# A helical minibinder and its variants against MraZ

The starting design is a 70-residue minibinder that lays two helices against the bacterial transcriptional regulator MraZ.

Target sequence: MFVGTFEHSLDDKGRVVLPSTFRSYVADRGFLSKLDGCLGLWTPEEFETVASLLRDRVREGQVSSDALRVFAADAAEVRPDSQGRISIPQRLRDFAGFERDLIVNGRLDRIEIWSVDRWNDVATTADQNLADAVVDLGI

Starting binder sequence: SNGLSFSENLRAVIRGIYEIELKDSKGLKDLAEALLENAEKAGDKEAAARYRRLARQLQAVIEETERKIQ

Backbone model:
Amino acid sequence: MFVGTFEHSLDDKGRVVLPSTFRSYVADRGFLSKLDGCLGLWTPEEFETVASLLRDRVREGQVSSDALRVFAADAAEVRPDSQGRISIPQRLRDFAGFERDLIVNGRLDRIEIWSVDRWNDVATTADQNLADAVVDLGI
Amino acid sequence: SNGLSFSENLRAVIRGIYEIELKDSKGLKDLAEALLENAEKAGDKEAAARYRRLARQLQAVIEETERKIQ
Repeated sequence: MFVGTFEHSLDDKGRVVLPSTFRSYVADRGFLSKLDGCLGLWTPEEFETVASLLRDRVREGQVSSDALRVFAADAAEVRPDSQGRISIPQRLRDFAGFERDLIVNGRLDRIEIWSVDRWNDVATTADQNLADAVVDLGI
Repeated sequence: SNGLSFSENLRAVIRGIYEIELKDSKGLKDLAEALLENAEKAGDKEAAARYRRLARQLQAVIEETERKIQ
């Protein structure tokens, strides 16, 4: 479960260091996907869980099989380096409007990566309250 | 493909992700409410206050996620 909001920066090679509290969850690999104005970073287990639930929605006619295939094809596998940095493909940086300064935000089942400008436009009290509450539980 | 535009395809997947998030948030709220009930029975006022606050915070997250789905 991912919680907390951290400010980090892209380097000149398109890499960002992950917050230390997130690193162990994606130490071997993670999956970047397009979301609404941002990128999602998923553990392999969470990415498979979401894909499985979306496949159920395809069977029920609520999501097309083509939409799920495009979502998966646009995703990128990333492997953190020894310093906990991930390389973000240019196409995903362009989609999310990334410049130098980024927000890395926990969203329970995923990490979200935002440009600071987009984050400031969409951040809510609920996001901060959830982060505080999970810290209080000691998770 | 099924003839939907790229933005329509992405929006449908994101809606599915929000619906999954909603289910998870409701489950966490149910857990917080169960922990609150146990803390109240034990007379642990500090724990009860924490779990009550958590349940309210999760309700706000649930309501925000419901708005995103609509």

Along the binder's first helix, Phe6, Leu10, Val13, Ile14, Ile17 and Ile20 cover a largely nonpolar target surface that includes Leu35, Trp42, Leu53, Ala67, Val70 and Phe71. Binder Glu21 pairs with target Arg107 and Arg110, while the second helix follows the target from Thr124 to Leu137.

All structures and outcomes here are computed judgments of the interface, untested by experiment. Each candidate makes substitutions in the running best binder, initially the starting design, and is compared with it.

## Ser1His

Binder Ser1 rests against target Asp66 and shares a backbone hydrogen bond with it. Histidine is predicted to be tolerated, without improving on the start. His1 finds no lasting partner, and binder Asn2 releases target Ser64 and Asp66, so these terminal contacts probably contribute little.

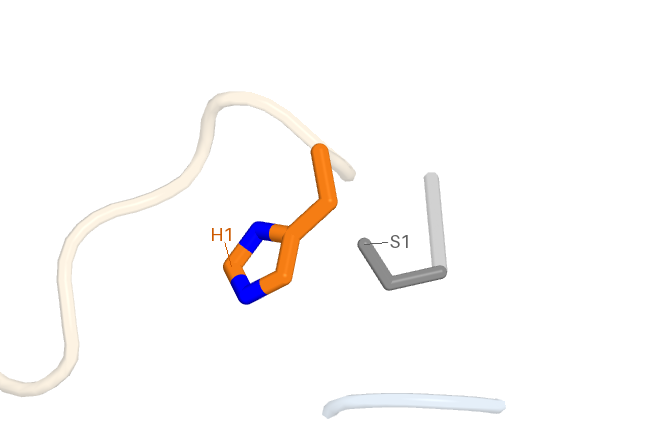
Ser1His, with the old side chain gray and the new one orange; target residues, blue in close-ups, are too distant to appear here. These views use one predicted model apiece and draw its polar contacts as dashes; the text follows the consensus of the predictions, so the two can differ.

## Ile14Lys

In the first helix, Ile14 lies against target Leu35 and Asp36. Lysine is predicted to destabilize the complex. The candidate cannot be placed reliably; the likely cost is a charge where nonpolar packing is needed, despite the nearby aspartate.

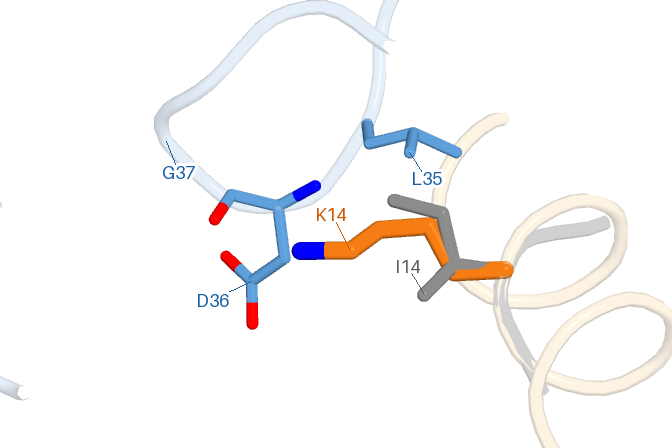
Ile14Lys overlaid on the earlier pose, beside target Leu35, Asp36 and Gly37.

## Val13Lys

The neighbouring Val13 nestles against target Ala67 and Phe71. A lysine here is predicted to be damaging. No dependable binding arrangement emerges, plausibly because this hydrophobic site cannot house a long, charged side chain.

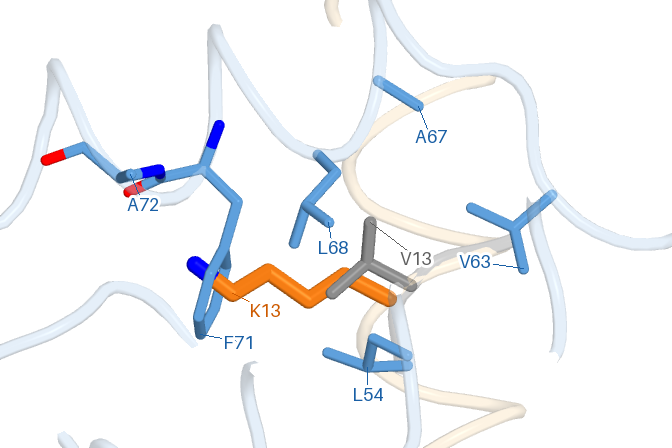
Val13Lys overlaid on the earlier pose, among target Leu54, Val63, Ala67, Leu68 and Phe71.

## Ile14Val

Valine trims one carbon from Ile14, the binder's contact with target Leu35 and Asp36. The substitution is predicted to be harmless, and the running best stays unchanged. Val14 retains only Leu35, and some second-helix contacts lapse, including the salt bridge from binder Arg53 to target Asp136. Set beside lysine, this suggests that nonpolar character matters more than exact size at position 14.

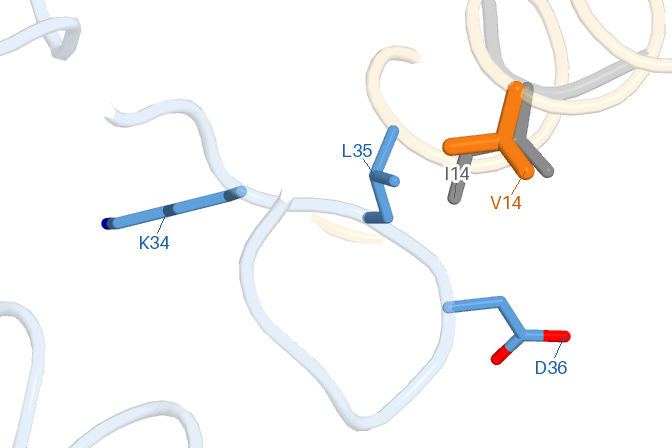
Ile14Val beside target Lys34, Leu35 and Asp36.

## Arg50Lys/Gln57Asn

In the second helix, Arg50 only grazes target Asp136, and Gln57 leans on target Asn129. Shortening both is predicted to be advantageous, and this candidate becomes the running best.

Lys50 settles against Asp136, and Asn57 adds a backbone hydrogen bond with Asn129, while the binder's N terminus loses its hydrogen bonds to target Asp66. Shorter polar side chains may suit the spacing here, though neither substitution can be credited alone.

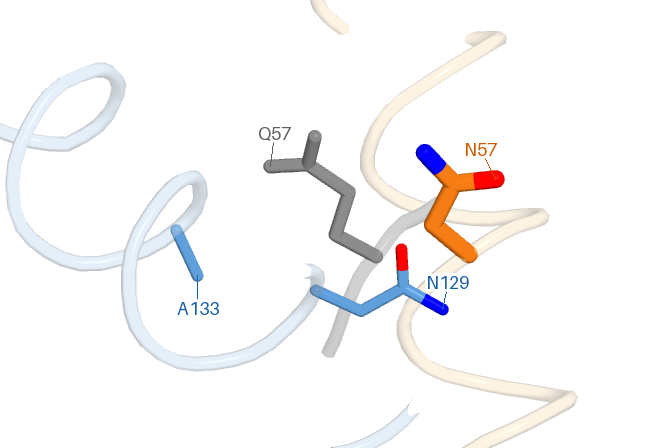
Gln57Asn with target Asn129 and Ala133.

## Leu54Met

Binder Leu54 sits against target Ala133 and Leu137. Exchanging it for methionine is predicted to be harmful. Met54 keeps both partners and also reaches target Asp136, so more contact need not mean a better fit. The longer side chain may crowd the meeting of the helices.

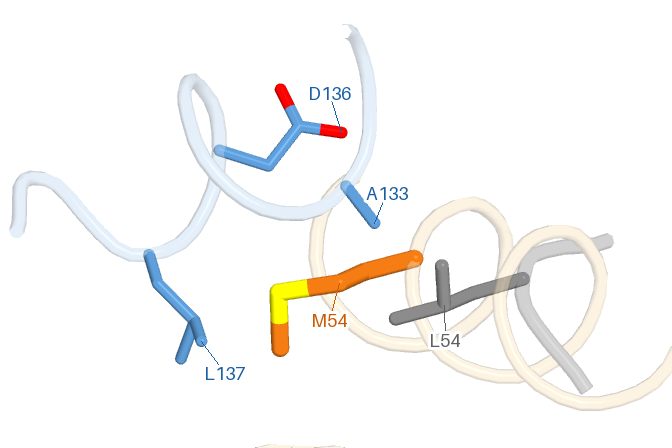
Leu54Met with target Ala133, Asp136 and Leu137.

## Lys50Leu

This substitution replaces the recently adopted Lys50, which lies against target Asp136. It is predicted to destabilize the complex. Leu50 scarcely reaches the aspartate and offers no complementary charge, which probably explains the preference for lysine.

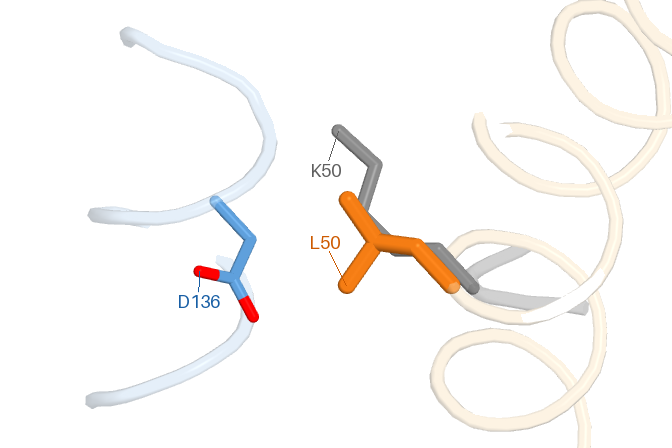
Lys50Leu beside target Asp136.

## Leu28Glu

Leu28, in the binder's first helix, touches target Leu137 in the running best. Glutamate is predicted to be severely damaging. The binder's placement becomes uncertain; a carboxylate in these nonpolar surroundings could upset the interface, the binder's own fold, or both.

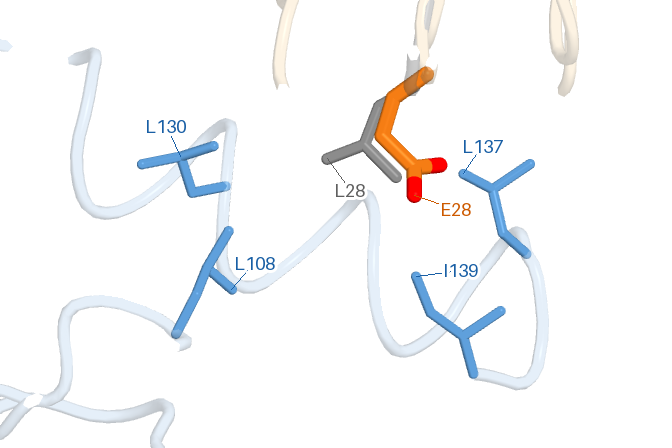
Leu28Glu overlaid on the earlier pose, near target Leu108, Leu130, Leu137 and Ile139.

## Val13Met/Lys68Asp

Binder Val13 contacts target Ala67 and Phe71, while Lys68, late in the second helix, sits near the like charge of target Arg107. Together the substitutions are predicted to destabilize the complex greatly, and no trustworthy pose results. Methionine may overfill the valine's site, but the charge reversal, attractive as it looks, could also be responsible.

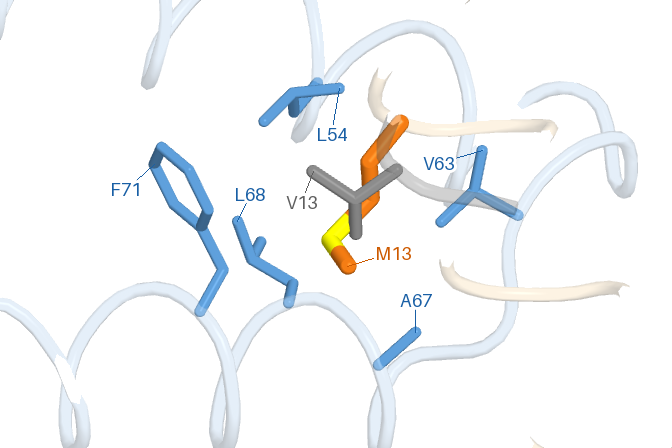
Val13Met among target Leu54, Val63, Ala67, Leu68 and Phe71.

## Lys68Phe

Here Lys68 alone changes, removing the binder's positive charge beside target Arg107. Phenylalanine is predicted to be very harmful. The candidate has no well-defined position on the target, and the earlier contacts do not explain why. Removing an apparent repulsion does not guarantee a gain.

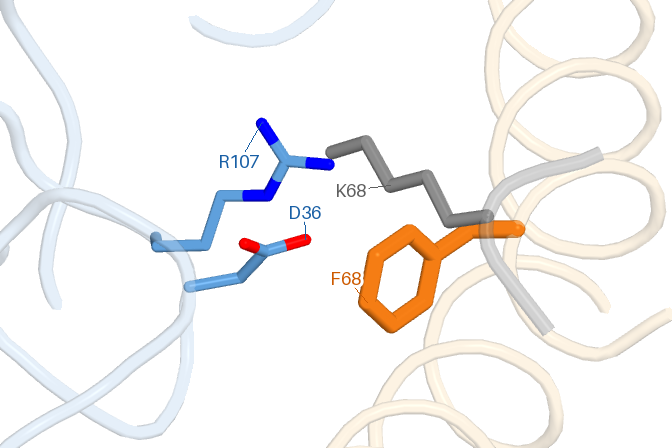
Lys68Phe near target Asp36 and Arg107.

## Leu58Val

Leu58 of the second helix meets target Ala133. The smaller valine is predicted to be damaging. Val58 touches target Leu108 instead, and contacts shift elsewhere: binder Tyr18 gains target Asp36, while binder Leu31 and Val61 lose target Leu137 and Ala126, respectively. Leucine's reach may help seat the helices.

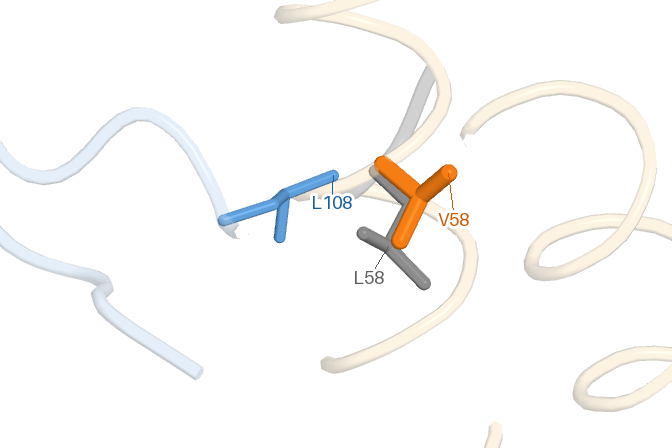
Leu58Val beside target Leu108, with the old binder overlaid on the new pose.

## Leu54Ala

Alanine reduces Leu54, which faces target Ala133 and Leu137, to a methyl side chain. This is predicted to stabilize the complex and is carried forward.

Ala54 still touches both partners. Binder Tyr51 takes over from Leu31 against target Leu137, binder Val61 moves from target Ala126 to Asn129, and binder Glu64 picks up Ala126. Alanine ranks above leucine and leucine above methionine, suggesting that a short side chain lets the helices fit together more comfortably.

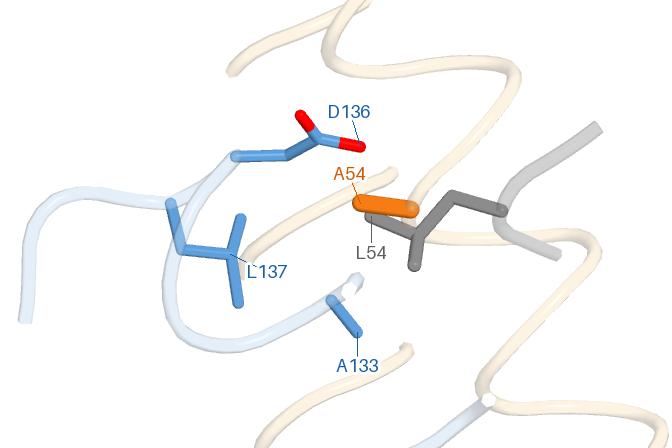
Leu54Ala with target Ala133, Asp136 and Leu137.

## Glu21Trp/Leu58Tyr

Binder Glu21 forms salt bridges with target Arg107 and Arg110, and binder Leu58 rests on target Ala133. Placing aromatic rings at both positions is predicted to be highly damaging. The complex cannot be modelled with confidence. Lost charge pairing and excess bulk are both plausible causes, and this candidate cannot separate them.

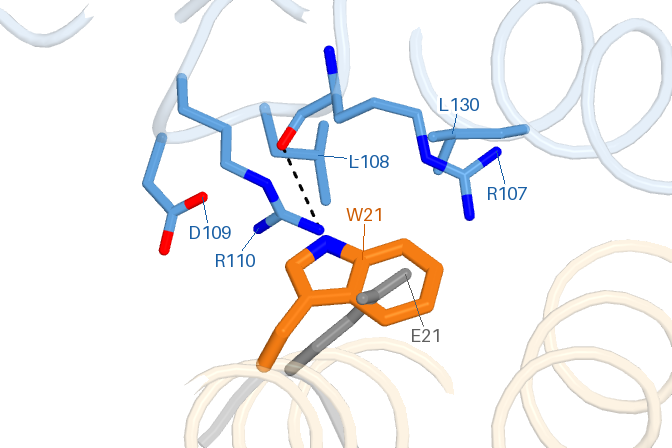
Glu21Trp near target Arg107, Leu108, Asp109 and Arg110.

## Asp24Gln

Asp24 holds a negative charge on the first helix close to target Asp109. Glutamine is predicted to be helpful, and it joins the running best. Gln24 lies against target Leu108, although binder Leu10 loses touch with target Lys34. The neutral amide probably relieves repulsion while remaining polar enough for this charged neighbourhood.

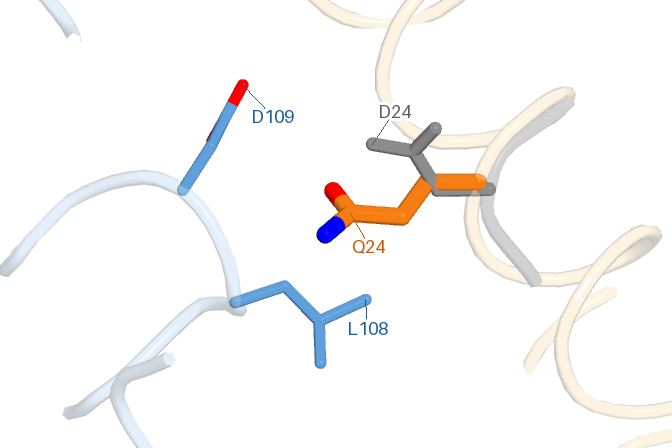
Asp24Gln beside target Leu108 and Asp109.

## Ser25Leu

The next binder residue, Ser25, makes only glancing contact with target Leu108. Leucine is predicted to be advantageous and is retained.

Leu25 now packs against Leu108, and covering this nonpolar loop residue is the likely benefit. Nearby, binder Glu21 adds packing against target Arg107, binder Glu64 gains a salt bridge to that arginine, and binder Val61 regains target Ala126.

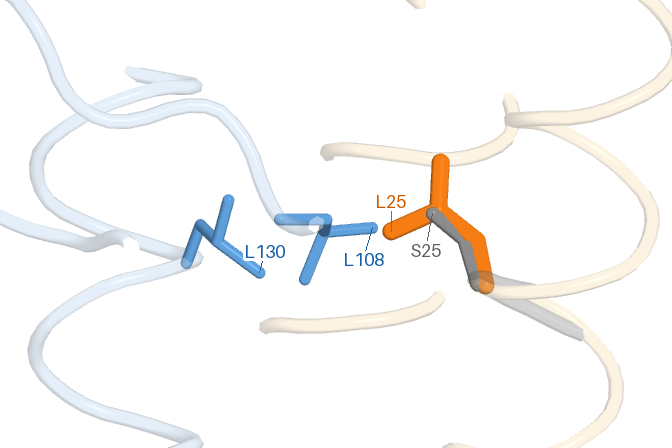
Ser25Leu with target Leu108 and Leu130.

## Glu19Arg

Arginine reverses the charge of binder Glu19, the salt-bridge partner of target Arg57. The reversal is predicted to be tolerated, though it is not carried forward. Arg19 has no persistent target contact. The original bridge may be worth little, as is common for ion pairs exposed to water.

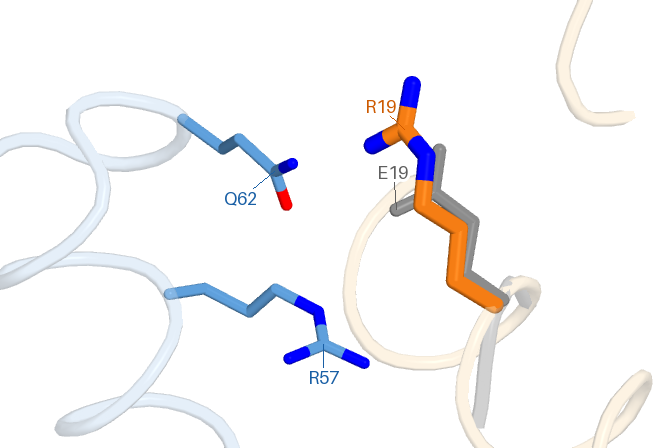
Glu19Arg near target Arg57 and Gln62.

## Glu64His

Binder Glu64 pairs with target Arg107, hydrogen-bonds to Thr124 and touches Ala126, while lying near the target's acidic Asp127. With histidine, the complex is predicted to be destabilized. His64 rests against Thr124 and Ala126 but makes neither polar bond, a loss that seems to outweigh any relief from Asp127.

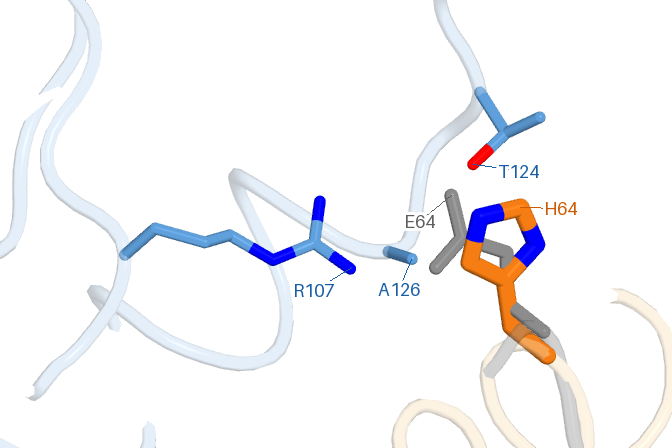
Glu64His with target Arg107, Thr124 and Ala126.

## Glu21Met/Tyr51Arg

Binder Glu21 engages target Arg107 and Arg110, and binder Tyr51 covers target Leu137. This pair of substitutions is predicted to be very harmful.

Both new side chains merely brush those partners, and binder Glu64 loses its bonds to target Arg107 and Thr124. Each substitution looks mismatched, one withdrawing charge from a basic patch and the other bringing charge to a leucine, so either may dominate.

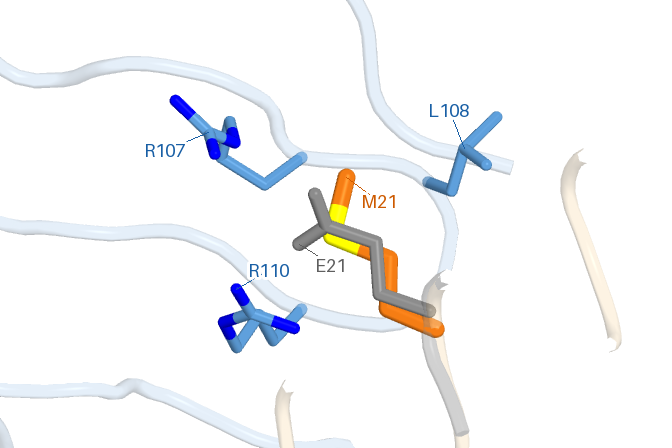
Glu21Met near target Arg107, Leu108 and Arg110.

## Val13Ala

Alanine removes the branches of binder Val13 where it meets target Ala67 and Phe71. The substitution is predicted to destabilize the complex severely. Ala13 still touches both residues, but binder Leu10 shifts from target Phe95 to Val70, and binder Asn9 gains target Asp66 and Val70. Alanine probably underfills the site. Alongside lysine and, less cleanly, methionine, this points to a narrow preference for valine's size and chemistry.

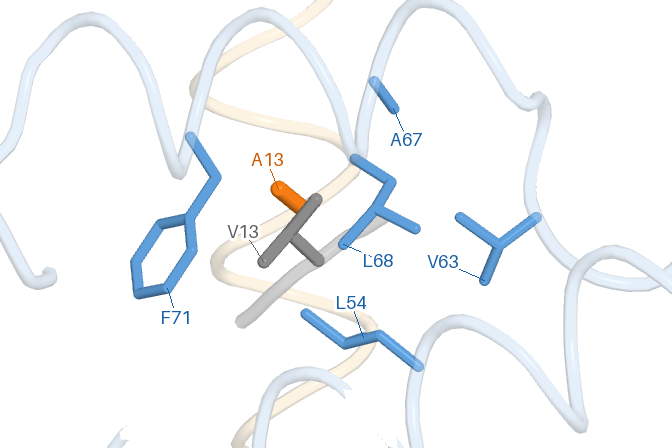
Val13Ala among target Leu54, Val63, Ala67, Leu68 and Phe71.

## Asp24Gln/Ser25Leu/Arg50Lys/Leu54Ala/Gln57Asn

The best design overall carries these five substitutions, which together are predicted to be strongly advantageous over the start.

Final binder sequence: SNGLSFSENLRAVIRGIYEIELKQLKGLKDLAEALLENAEKAGDKEAAAKYRRAARNLQAVIEETERKIQ

In its confidently modelled interface, binder Gln24 hydrogen-bonds to target Asp109, and binder Leu25 covers target Leu108. Binder Glu21, Glu64 and Thr65 converge on target Arg107 from both helices.

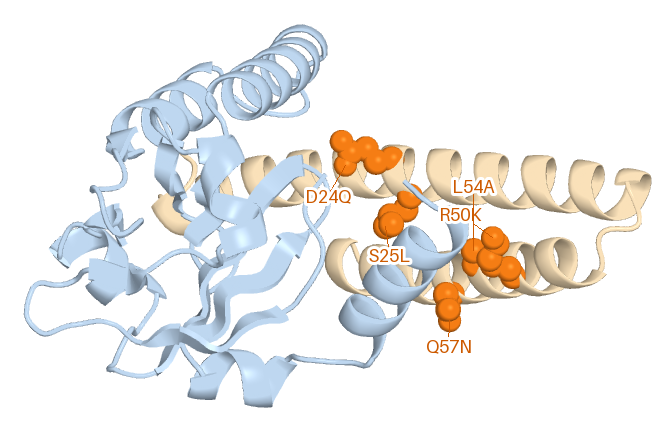
The whole final complex, with the target pale blue, the binder pale orange and the side chains that differ from the start as orange spheres.

## What MraZ wants from a binder

On the binder's first helix, the predictions favor well-fitted nonpolar side chains: valine at 13 against target Ala67 and Phe71, isoleucine or valine at 14 against target Leu35, and leucines at 25 and 28 for target Leu108 and Leu137. Around target Arg107 and Arg110 they favor glutamates at binder positions 21 and 64, although position 21 is varied only alongside other substitutions. Beside target Asp109, they prefer a neutral amide at 24.

On the second helix, the favored pattern is alanine at 54 and leucine at 58 over target Ala133, with lysine at 50 facing target Asp136 and its companion asparagine at 57 facing target Asn129.

The predictions argue against charges at binder positions 13, 14 and 28, smaller side chains at 13 and 58, a long one at 54, and nonpolar replacements for the lysines at 50 and 68. Positions 1 and 19 appear more forgiving, even though both make polar contacts in the starting model.